Side-chain chemistry of a minibinder against a phage tail assembly chaperone

A surface that mixes hydrophobic and charged side chains asks two things of a binder: to cover the nonpolar atoms closely, and to leave the nearby charges with either water or a partner. This site on the phage tail assembly chaperone protein (E, or 41 or 14) posed that problem, with methionines, leucines and aromatic rings lying among arginines, glutamates and aspartates on a largely helical surface.

Target sequence: MLSRESILAADDLPREEVSIPEWNGTVFVQTMTGTERDRLEAAYNKEPGKDFRARMAVATVCDETGKRLFSEKDILPLGTKSAAALDRILEVAMRLSAFTKKDVDALEGNSNASPSEDSASSSH

Starting minibinder, 79 residues: DDIDMKELLKELKNMKNLEEALDYLAEQFKEAKNPAVRSLIFKLIFIGHTMFSKGNSSEQKEAFLKMAEKIIEKFLASQ

Predicted starting complex, target first:
Amino acid sequence: MLSRESILAADDLPREEVSIPEWNGTVFVQTMTGTERDRLEAAYNKEPGKDFRARMAVATVCDETGKRLFSEKDILPLGTKSAAALDRILEVAMRLSAFTKKDVDALEGNSNASPSEDSASSSH
Amino acid sequence: DDIDMKELLKELKNMKNLEEALDYLAEQFKEAKNPAVRSLIFKLIFIGHTMFSKGNSSEQKEAFLKMAEKIIEKFLASQ
Repeated sequence: MLSRESILAADDLPREEVSIPEWNGTVFVQTMTGTERDRLEAAYNKEPGKDFRARMAVATVCDETGKRLFSEKDILPLGTKSAAALDRILEVAMRLSAFTKKDVDALEGNSNASPSEDSASSSH
Repeated sequence: DDIDMKELLKELKNMKNLEEALDYLAEQFKEAKNPAVRSLIFKLIFIGHTMFSKGNSSEQKEAFLKMAEKIIEKFLASQ
């Protein structure tokens, strides 16, 4: 049985290191917390598409420990950065959020096909 | 009444391009009431913007639709 302590202590946000050539380095991209997802959804609902790349970076870009590099004040400055760099972040964030571990494993082991046709989900 | 994901997929297939599909999804997102449906529509929005960042060609629309169809079908199979 799960406890309050075990739930709050759980490391439940996968992250991935991403090379950003435009910035000559790497960042980590992590899945969103519930609060970050709620904030992103609210902003989208209010102004669909506005600052989407920057808002995704704020919600997902972190260091190797999962600590966010950016906050809401950084949306406008991030909006001045390379779209291609932000798009690399967006693609990883999409993959981590949209696909199961099995889908990701199939993607890495397959040709250049996008998400697998693994609609026969989960049987192992 | 809530968003019918089968009809949503049908409408997405009829959109001229990815930009129109994203506009439609934004409208559907505002109307969605069921939290699971809202979450699914936002996932589609997320995928759509990722593809749109690469362009608004028929290739981007088809790539989006391929992923959207699989995700919606998986959702419907789970009820």

Nothing was measured at the bench, and all structures and effects on binding are model predictions. Each design was made by mutating the current lead, initially the starting binder, and was compared with it.

Ser53→Val changed a residue on binder helix 3 that lightly touched the target's Arg53 and Asp87. Predicted affinity was lower. Valine sat more firmly against both and reached target Leu90, but the binder's Phe46 and Thr50 lost that leucine, and its Lys74 lost a salt bridge to target Asp103. The branched side chain may have nudged the helix out of place.

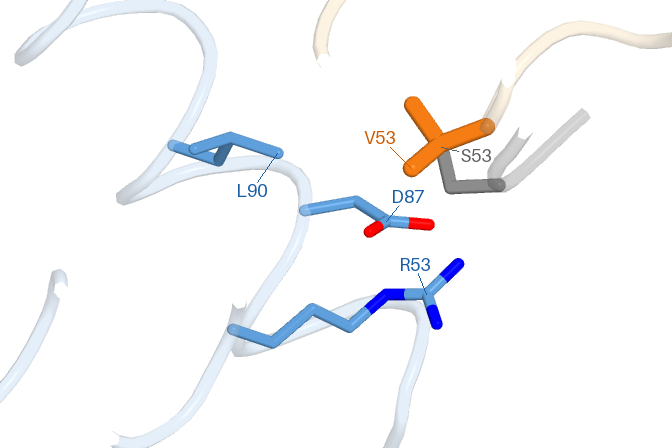
Ser53→Val, with the old side chain in gray, the new one in orange, and target Arg53, Asp87 and Leu90 in blue. These views use one predicted model apiece and draw its polar contacts as dashes; a bond that most other predictions lack is treated as absent in the text.

Phe29→Tyr added a hydroxyl to a helix 2 ring that rested against target Glu41 and Asn45. The result was a large predicted loss. Tyrosine kept both neighbors and hydrogen-bonded to the glutamate, while binder Thr50 lost contact with target Leu90. These modest changes do not explain a loss of that size.

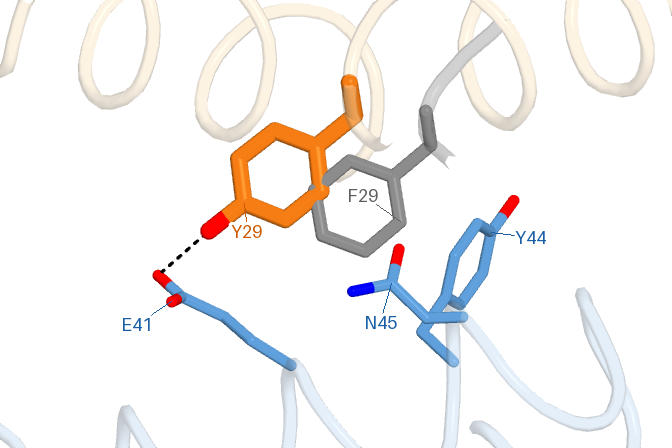
Phe29→Tyr beside target Glu41, Tyr44 and Asn45.

Phe46→Gln replaced a helix 3 ring lodged among target Phe52, Met56, Leu90, Ala93, Met94 and Ser97. The mutation was predicted to strengthen binding, and this design became the current lead. Glutamine made only light contacts around the pocket. Elsewhere, binder Arg38 gained a salt bridge to target Glu41, and binder Thr50 lost target Leu90. Because a polar residue did better in mostly nonpolar surroundings, the ring had probably been too bulky or rigid.

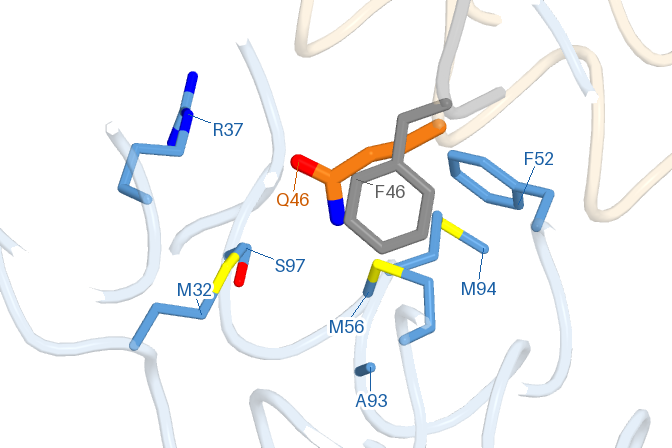
Phe46→Gln among target Met32, Arg37, Phe52, Met56, Ala93, Met94 and Ser97.

Arg38→Ser, on helix 3, removed the side chain that formed the new salt bridge to target Glu41. Predicted affinity was about the same, and the lead kept its arginine. Serine had no lasting contact with the target, which suggests that the bridge was worth little, as is common for ion pairs that compete with water.

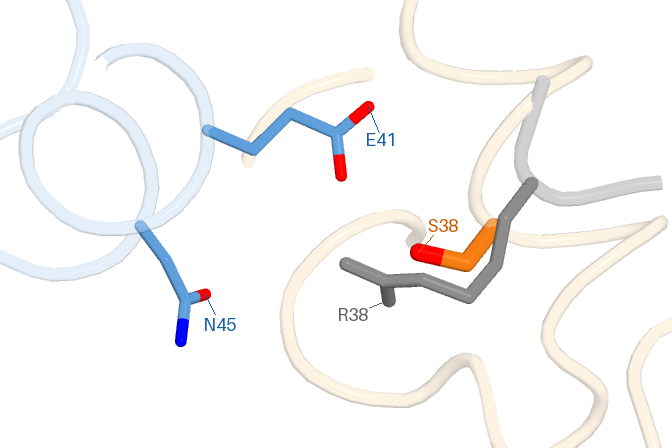
Arg38→Ser near target Glu41 and Asn45.

Lys66→Ala shortened a helix 4 residue that grazed target Leu107. There was no appreciable predicted change, so the lead stayed as it was. Alanine made no steady target contact, and the lysine's glancing one had apparently contributed little.

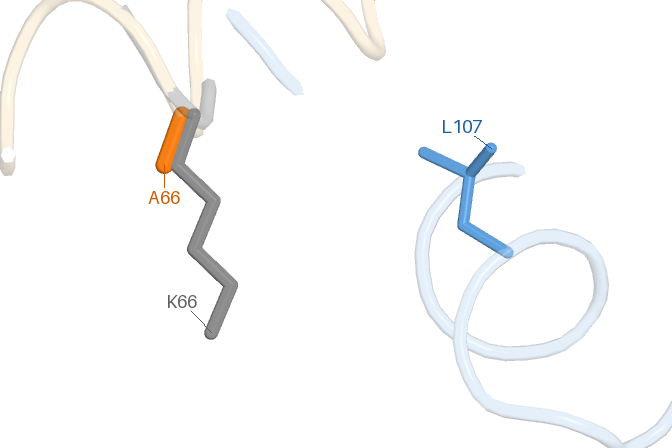
Lys66→Ala with target Leu107.

Ser39→Tyr/Lys54→Asn altered two helix 3 residues that, in the current lead, were in light contact with target Arg37 and Glu91, respectively. Predicted affinity was far lower. The binder could not be placed reliably on the target, so there were no new contacts to interpret. Tyrosine may have crowded the arginine, or losing a positive charge near the glutamate may have hurt, but the effects could not be separated.

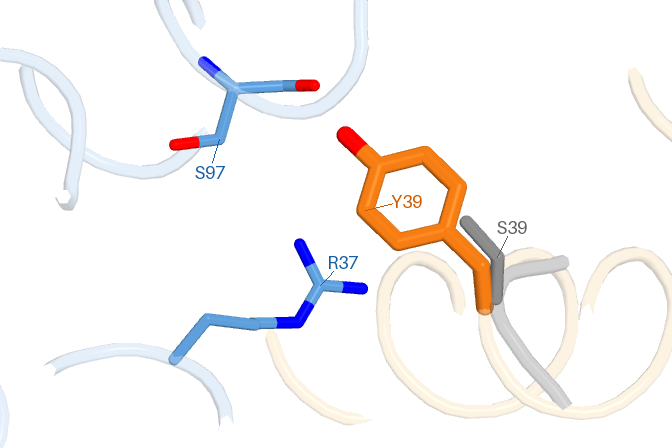
Ser39→Tyr, with the variant overlaid on the earlier design's pose, beside target Arg37 and Ser97.

Lys43→Phe/Gln46→Phe put two rings on helix 3, where the lysine lay against target Ala98 and the glutamine loosely occupied the pocket around target Met56 and Met94. The pair was predicted to weaken binding greatly. Binder Phe43 still met target Ala98, and binder Phe46 contacted target Phe52, Met56, Ala93 and Met94. However, binder Ile47 lost target Ala98 and Phe99, and binder Met67 also lost that phenylalanine. The added bulk may have pried these neighbors away, consistent with the earlier result at position 46, though each ring's share was unknown.

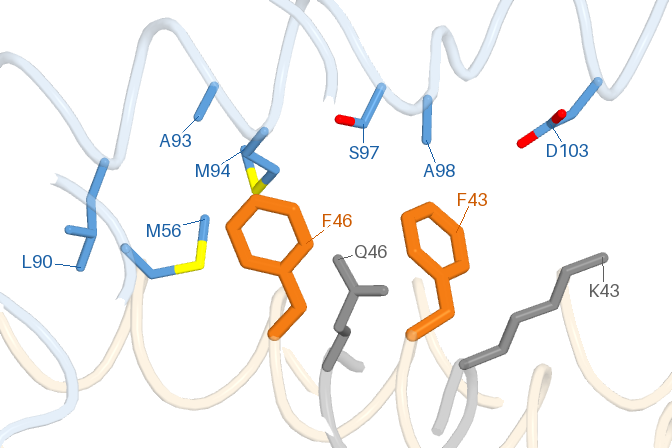
Lys43→Phe/Gln46→Phe with target Met56, Leu90, Ala93, Met94, Ser97, Ala98 and Asp103.

Gln46→Met exchanged an amide for a thioether where the glutamine had brushed target Met32, Arg37, Phe52, Met56, Ala93, Met94 and Ser97. This gave a predicted gain and was carried forward. Methionine settled against target Met56 and Ser97. It likely combined glutamine's flexibility with a nonpolar surface, filling the pocket without the cost of stripping water from an amide.

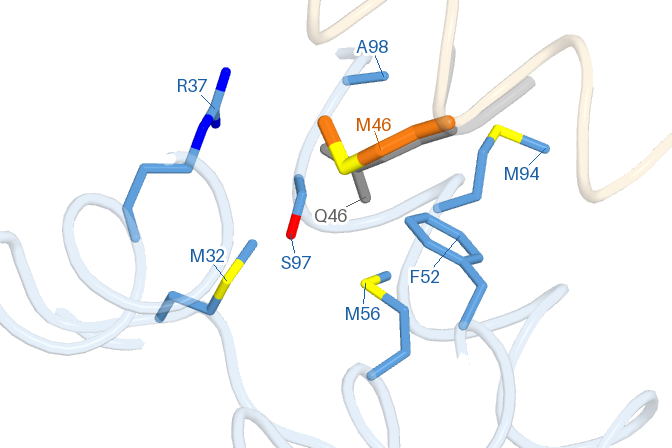
Gln46→Met among target Met32, Arg37, Phe52, Met56, Met94, Ser97 and Ala98.

Lys43→Asn/Lys74→Arg replaced the helix 3 lysine beside target Ala98 and a helix 4 lysine that formed a salt bridge with target Asp103. Predicted affinity was higher, and both mutations joined Met46 in the current lead. Binder Asn43 kept the alanine contact and hydrogen-bonded to target Arg37, to which binder Ser39 also regained a hydrogen bond. Binder Arg74 preserved the salt bridge and lay more closely against the aspartate. Better polar pairing at either place could account for the gain, as neither mutation was tried alone.

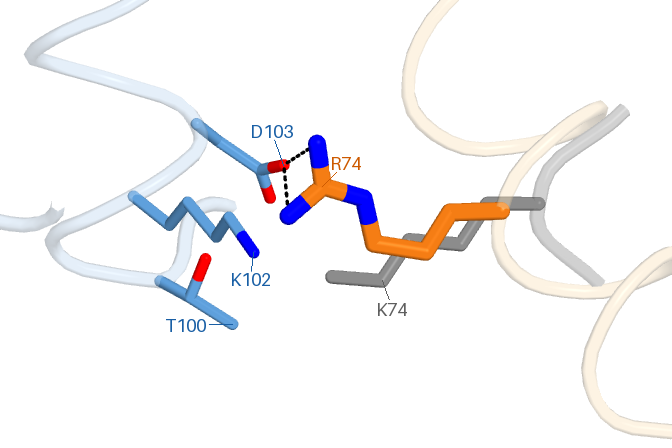
Lys74→Arg near target Thr100, Lys102 and Asp103.

Phe29→Leu substituted an aliphatic side chain for the ring next to target Glu41 and Asn45. Predicted binding was essentially unchanged, and phenylalanine was retained. Leucine contacted target Tyr44 and Asn45, binder Phe42 reached target Phe52, and binder Arg74 hydrogen-bonded to the backbone of target Ala98. A nonpolar side chain seemed sufficient here, with or without a ring.

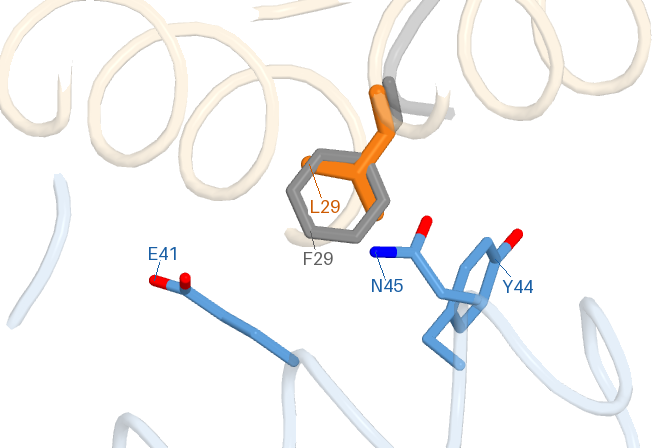
Phe29→Leu beside target Glu41, Tyr44 and Asn45.

Ile47→Thr made a helix 3 residue smaller and more polar where it touched target Met94, Ala98 and Phe99. The design was level with the current lead in predicted affinity and did not replace it. Threonine kept only the methionine contact, but binder Met67 also reached target Met94, and binder Arg74 bonded to the backbone of target Ala98. These additions may have offset the lost packing.

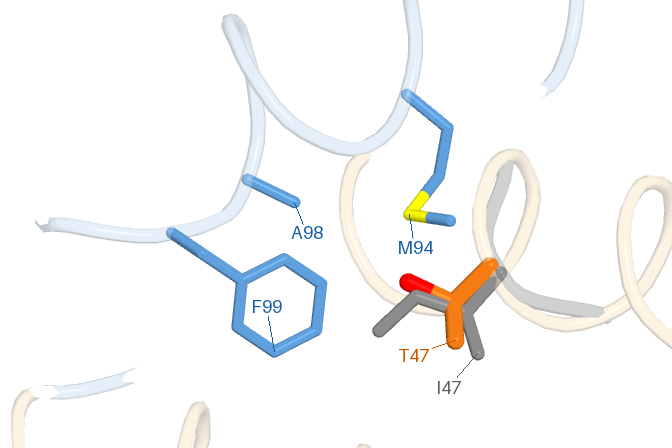
Ile47→Thr with target Met94, Ala98 and Phe99.

Lys66→Leu changed a lysine that by now rested against target Leu107. Neither a gain nor a loss was predicted, and the lysine stayed. The new leucine only skimmed its target counterpart. Together with the alanine result, this suggested that the position had little influence.

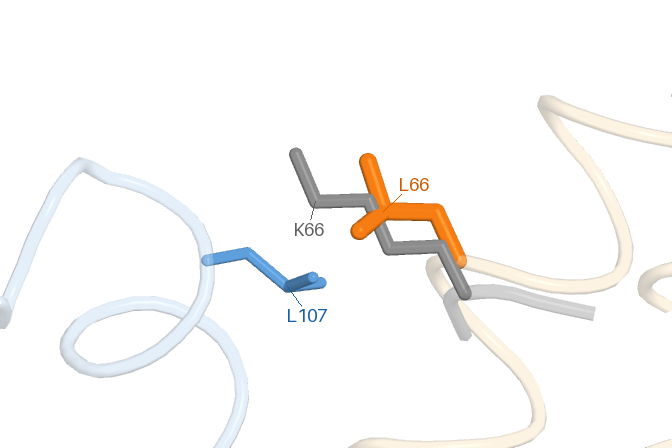
Lys66→Leu with target Leu107.

Phe29→Asp/Ser53→Asp introduced two carboxylates, one replacing the ring against target Glu41 and Asn45, the other the serine at the edge of target Arg53 and Asp87. A large predicted loss followed, and the model found no dependable bound arrangement. Each aspartate would have been near an acidic target residue, making repulsion plausible, and the ring's nonpolar surface was gone too. Neither mutation could be singled out.

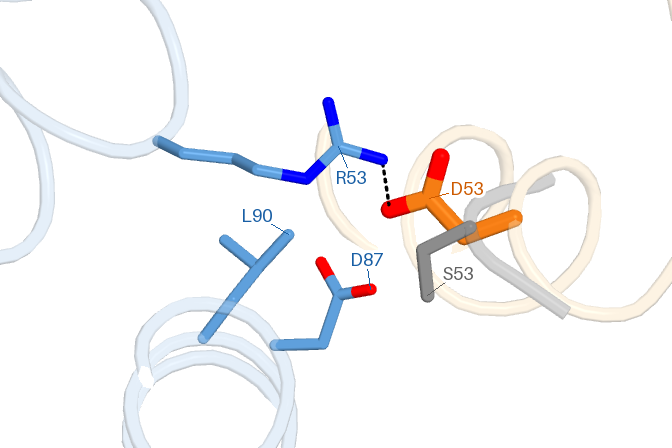
Ser53→Asp with target Arg53, Asp87 and Leu90.

Ser53→Gly removed the small side chain that faintly contacted target Arg53 and Asp87. Predicted affinity held about steady, leaving the lead in place. Glycine remained in light contact with both. The binder's Phe42 and Ile45 reached target Phe52, and its Arg74 bonded to the backbone of target Ala98. Set beside the valine design, this implied that small size mattered more than the hydroxyl.

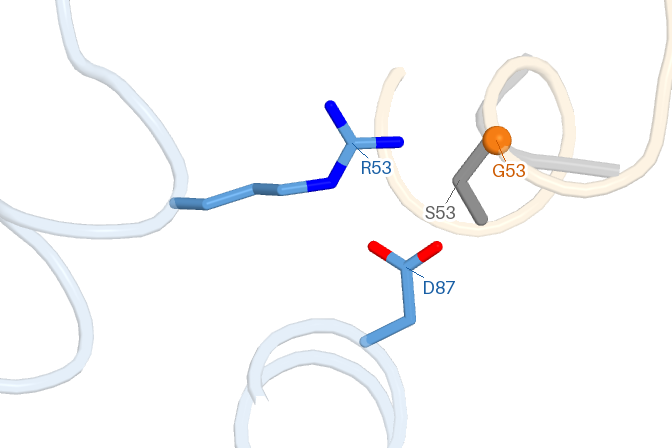
Ser53→Gly near target Arg53 and Asp87.

Met46→Ile put a branched side chain where methionine met target Met56, Met94 and Ser97. The two were predicted to bind about equally well, and methionine was kept. Isoleucine held both target methionines but not the serine, while binder Met51 gained contact with target Met94. The pocket evidently accepted more than one shape of medium-sized nonpolar residue.

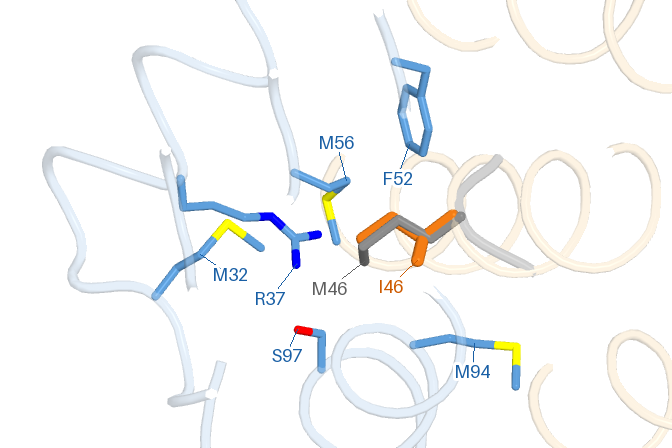
Met46→Ile among target Met32, Arg37, Phe52, Met56, Met94 and Ser97.

Met46→Tyr placed a phenol ring in the same space, where methionine had lain against target Met56, Met94 and Ser97. Predicted affinity fell sharply. Tyrosine contacted target Phe52, Met56, Leu90, Ala93 and Met94 and hydrogen-bonded to the target backbone at Leu90 and Met94, yet the binder's Asn43 and Ile47 both lost target Ala98. As with phenylalanine, a ring seemed to make extensive contacts of its own at the expense of the overall fit.

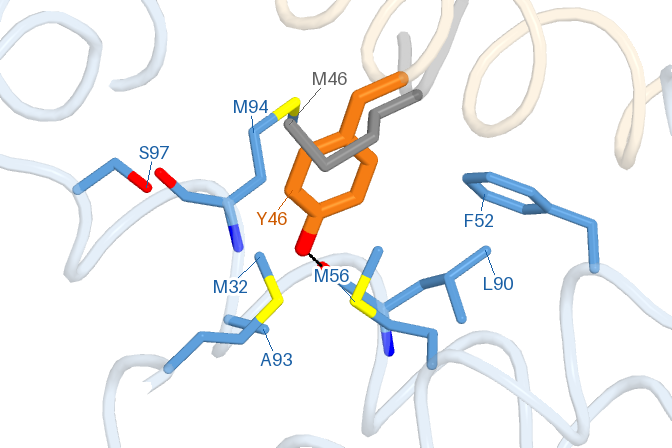
Met46→Tyr among target Met32, Phe52, Met56, Leu90, Ala93, Met94 and Ser97.

Ile47→Phe enlarged the residue bordered by target Met94, Ala98 and Phe99. It was predicted to weaken binding. The ring touched target Met94, Phe99 and Leu107, and binder Lys70 reached target Ala106. However, binder Met46 lost target Met94 and Ser97, binder Lys66 lost target Leu107, and binder Arg74 came near the like charge of target Lys102. The larger residue probably shifted the interface and loosened the adjacent pocket.

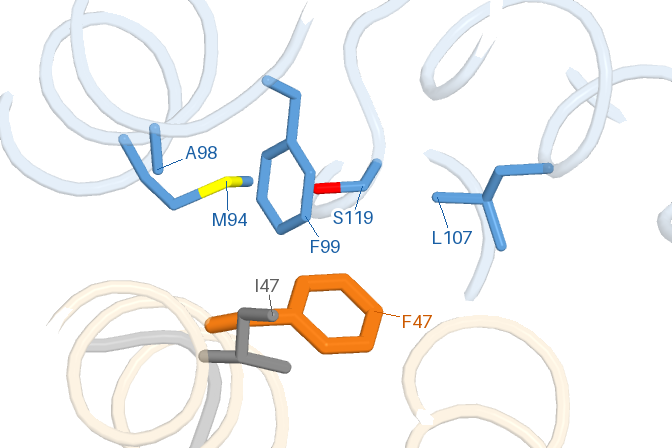
Ile47→Phe with target Met94, Ala98, Phe99, Leu107 and Ser119.

Thr50→Met lengthened a helix 3 side chain that sat against target Glu91 and Met94. The outcome was a predicted loss. Methionine kept both partners, but binder Met46 lost target Met94. On helix 4, binder Lys70 took over from Lys66 at target Leu107, and binder Arg74 met target Lys102. The two binder methionines may have competed for the same target surface.

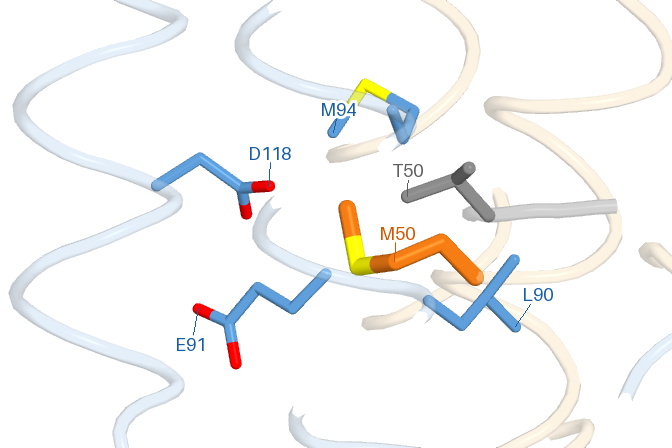
Thr50→Met near target Leu90, Glu91, Met94 and Asp118.

Ala26→Gly/Phe42→His changed a helix 2 alanine touching target Pro48 and a helix 3 ring spanning target Arg37, Leu40, Glu41 and Tyr44. Predicted affinity was lower than the current lead's. Glycine lost the proline and only grazed target Tyr44, while histidine kept the ring's partners except that tyrosine. The binder's Phe29, Lys30 and Ile45 gained contacts with target Tyr44, Pro48 and Phe52, respectively. Reduced hydrophobic cover, glycine's poor helix propensity, or both could have been responsible.

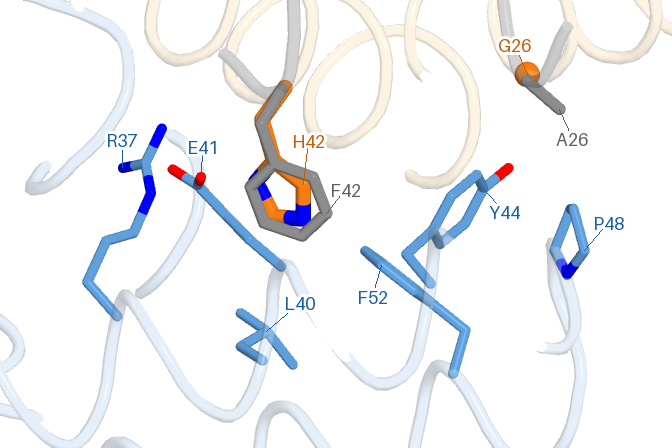
Ala26→Gly/Phe42→His with target Arg37, Leu40, Glu41, Tyr44, Pro48 and Phe52.

The best design overall carried Lys43→Asn/Phe46→Met/Lys74→Arg. Its predicted affinity was far higher than the starting binder's, and its interface was modelled with confidence.

Final sequence: DDIDMKELLKELKNMKNLEEALDYLAEQFKEAKNPAVRSLIFNLIMIGHTMFSKGNSSEQKEAFLKMAEKIIERFLASQ

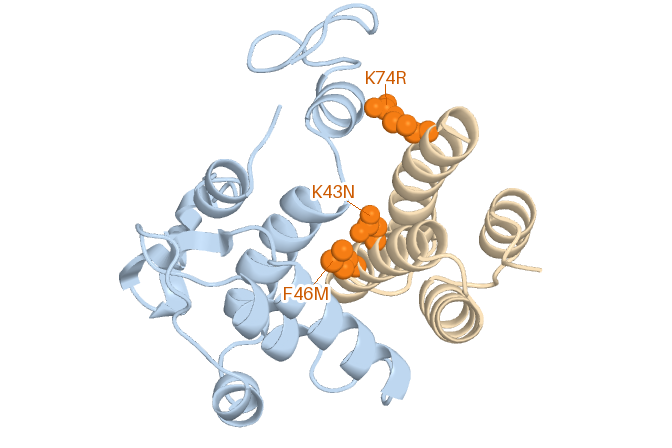
The whole final complex, with the target in pale blue, the binder in pale orange, and the side chains that differ from the start as orange spheres.

The predictions favored an interface carried by binder helix 3 and flanked by helices 2 and 4. The clearest preference was at binder position 46, where a medium-sized nonpolar residue, methionine or isoleucine, suited the pocket at target Met56 and Met94. Nearby binder positions did best with modest bulk: isoleucine or threonine at 47, threonine over methionine at 50, and serine or glycine at 53. Position 29 accepted phenylalanine or leucine. The binder's Phe42, Ile45 and His49 covered target Tyr44, although their individual contributions were not isolated.

Around this core, the predictions favored binder Asn43 and Arg74 as a pair, with Ser39 and Asn43 hydrogen-bonding to target Arg37 and Arg74 pairing with target Asp103. Binder positions 38 and 66 were indifferent to the substitutions tried. The predictions argued against aromatic rings at binder positions 46 and 47, tyrosine at 29, extra bulk at 50 or 53, and the combinations Phe29→Asp/Ser53→Asp, Ser39→Tyr/Lys54→Asn and Ala26→Gly/Phe42→His. Added contacts alone were a poor guide to predicted affinity, and side chains generally fared better when they left room for their neighbors to reach the target.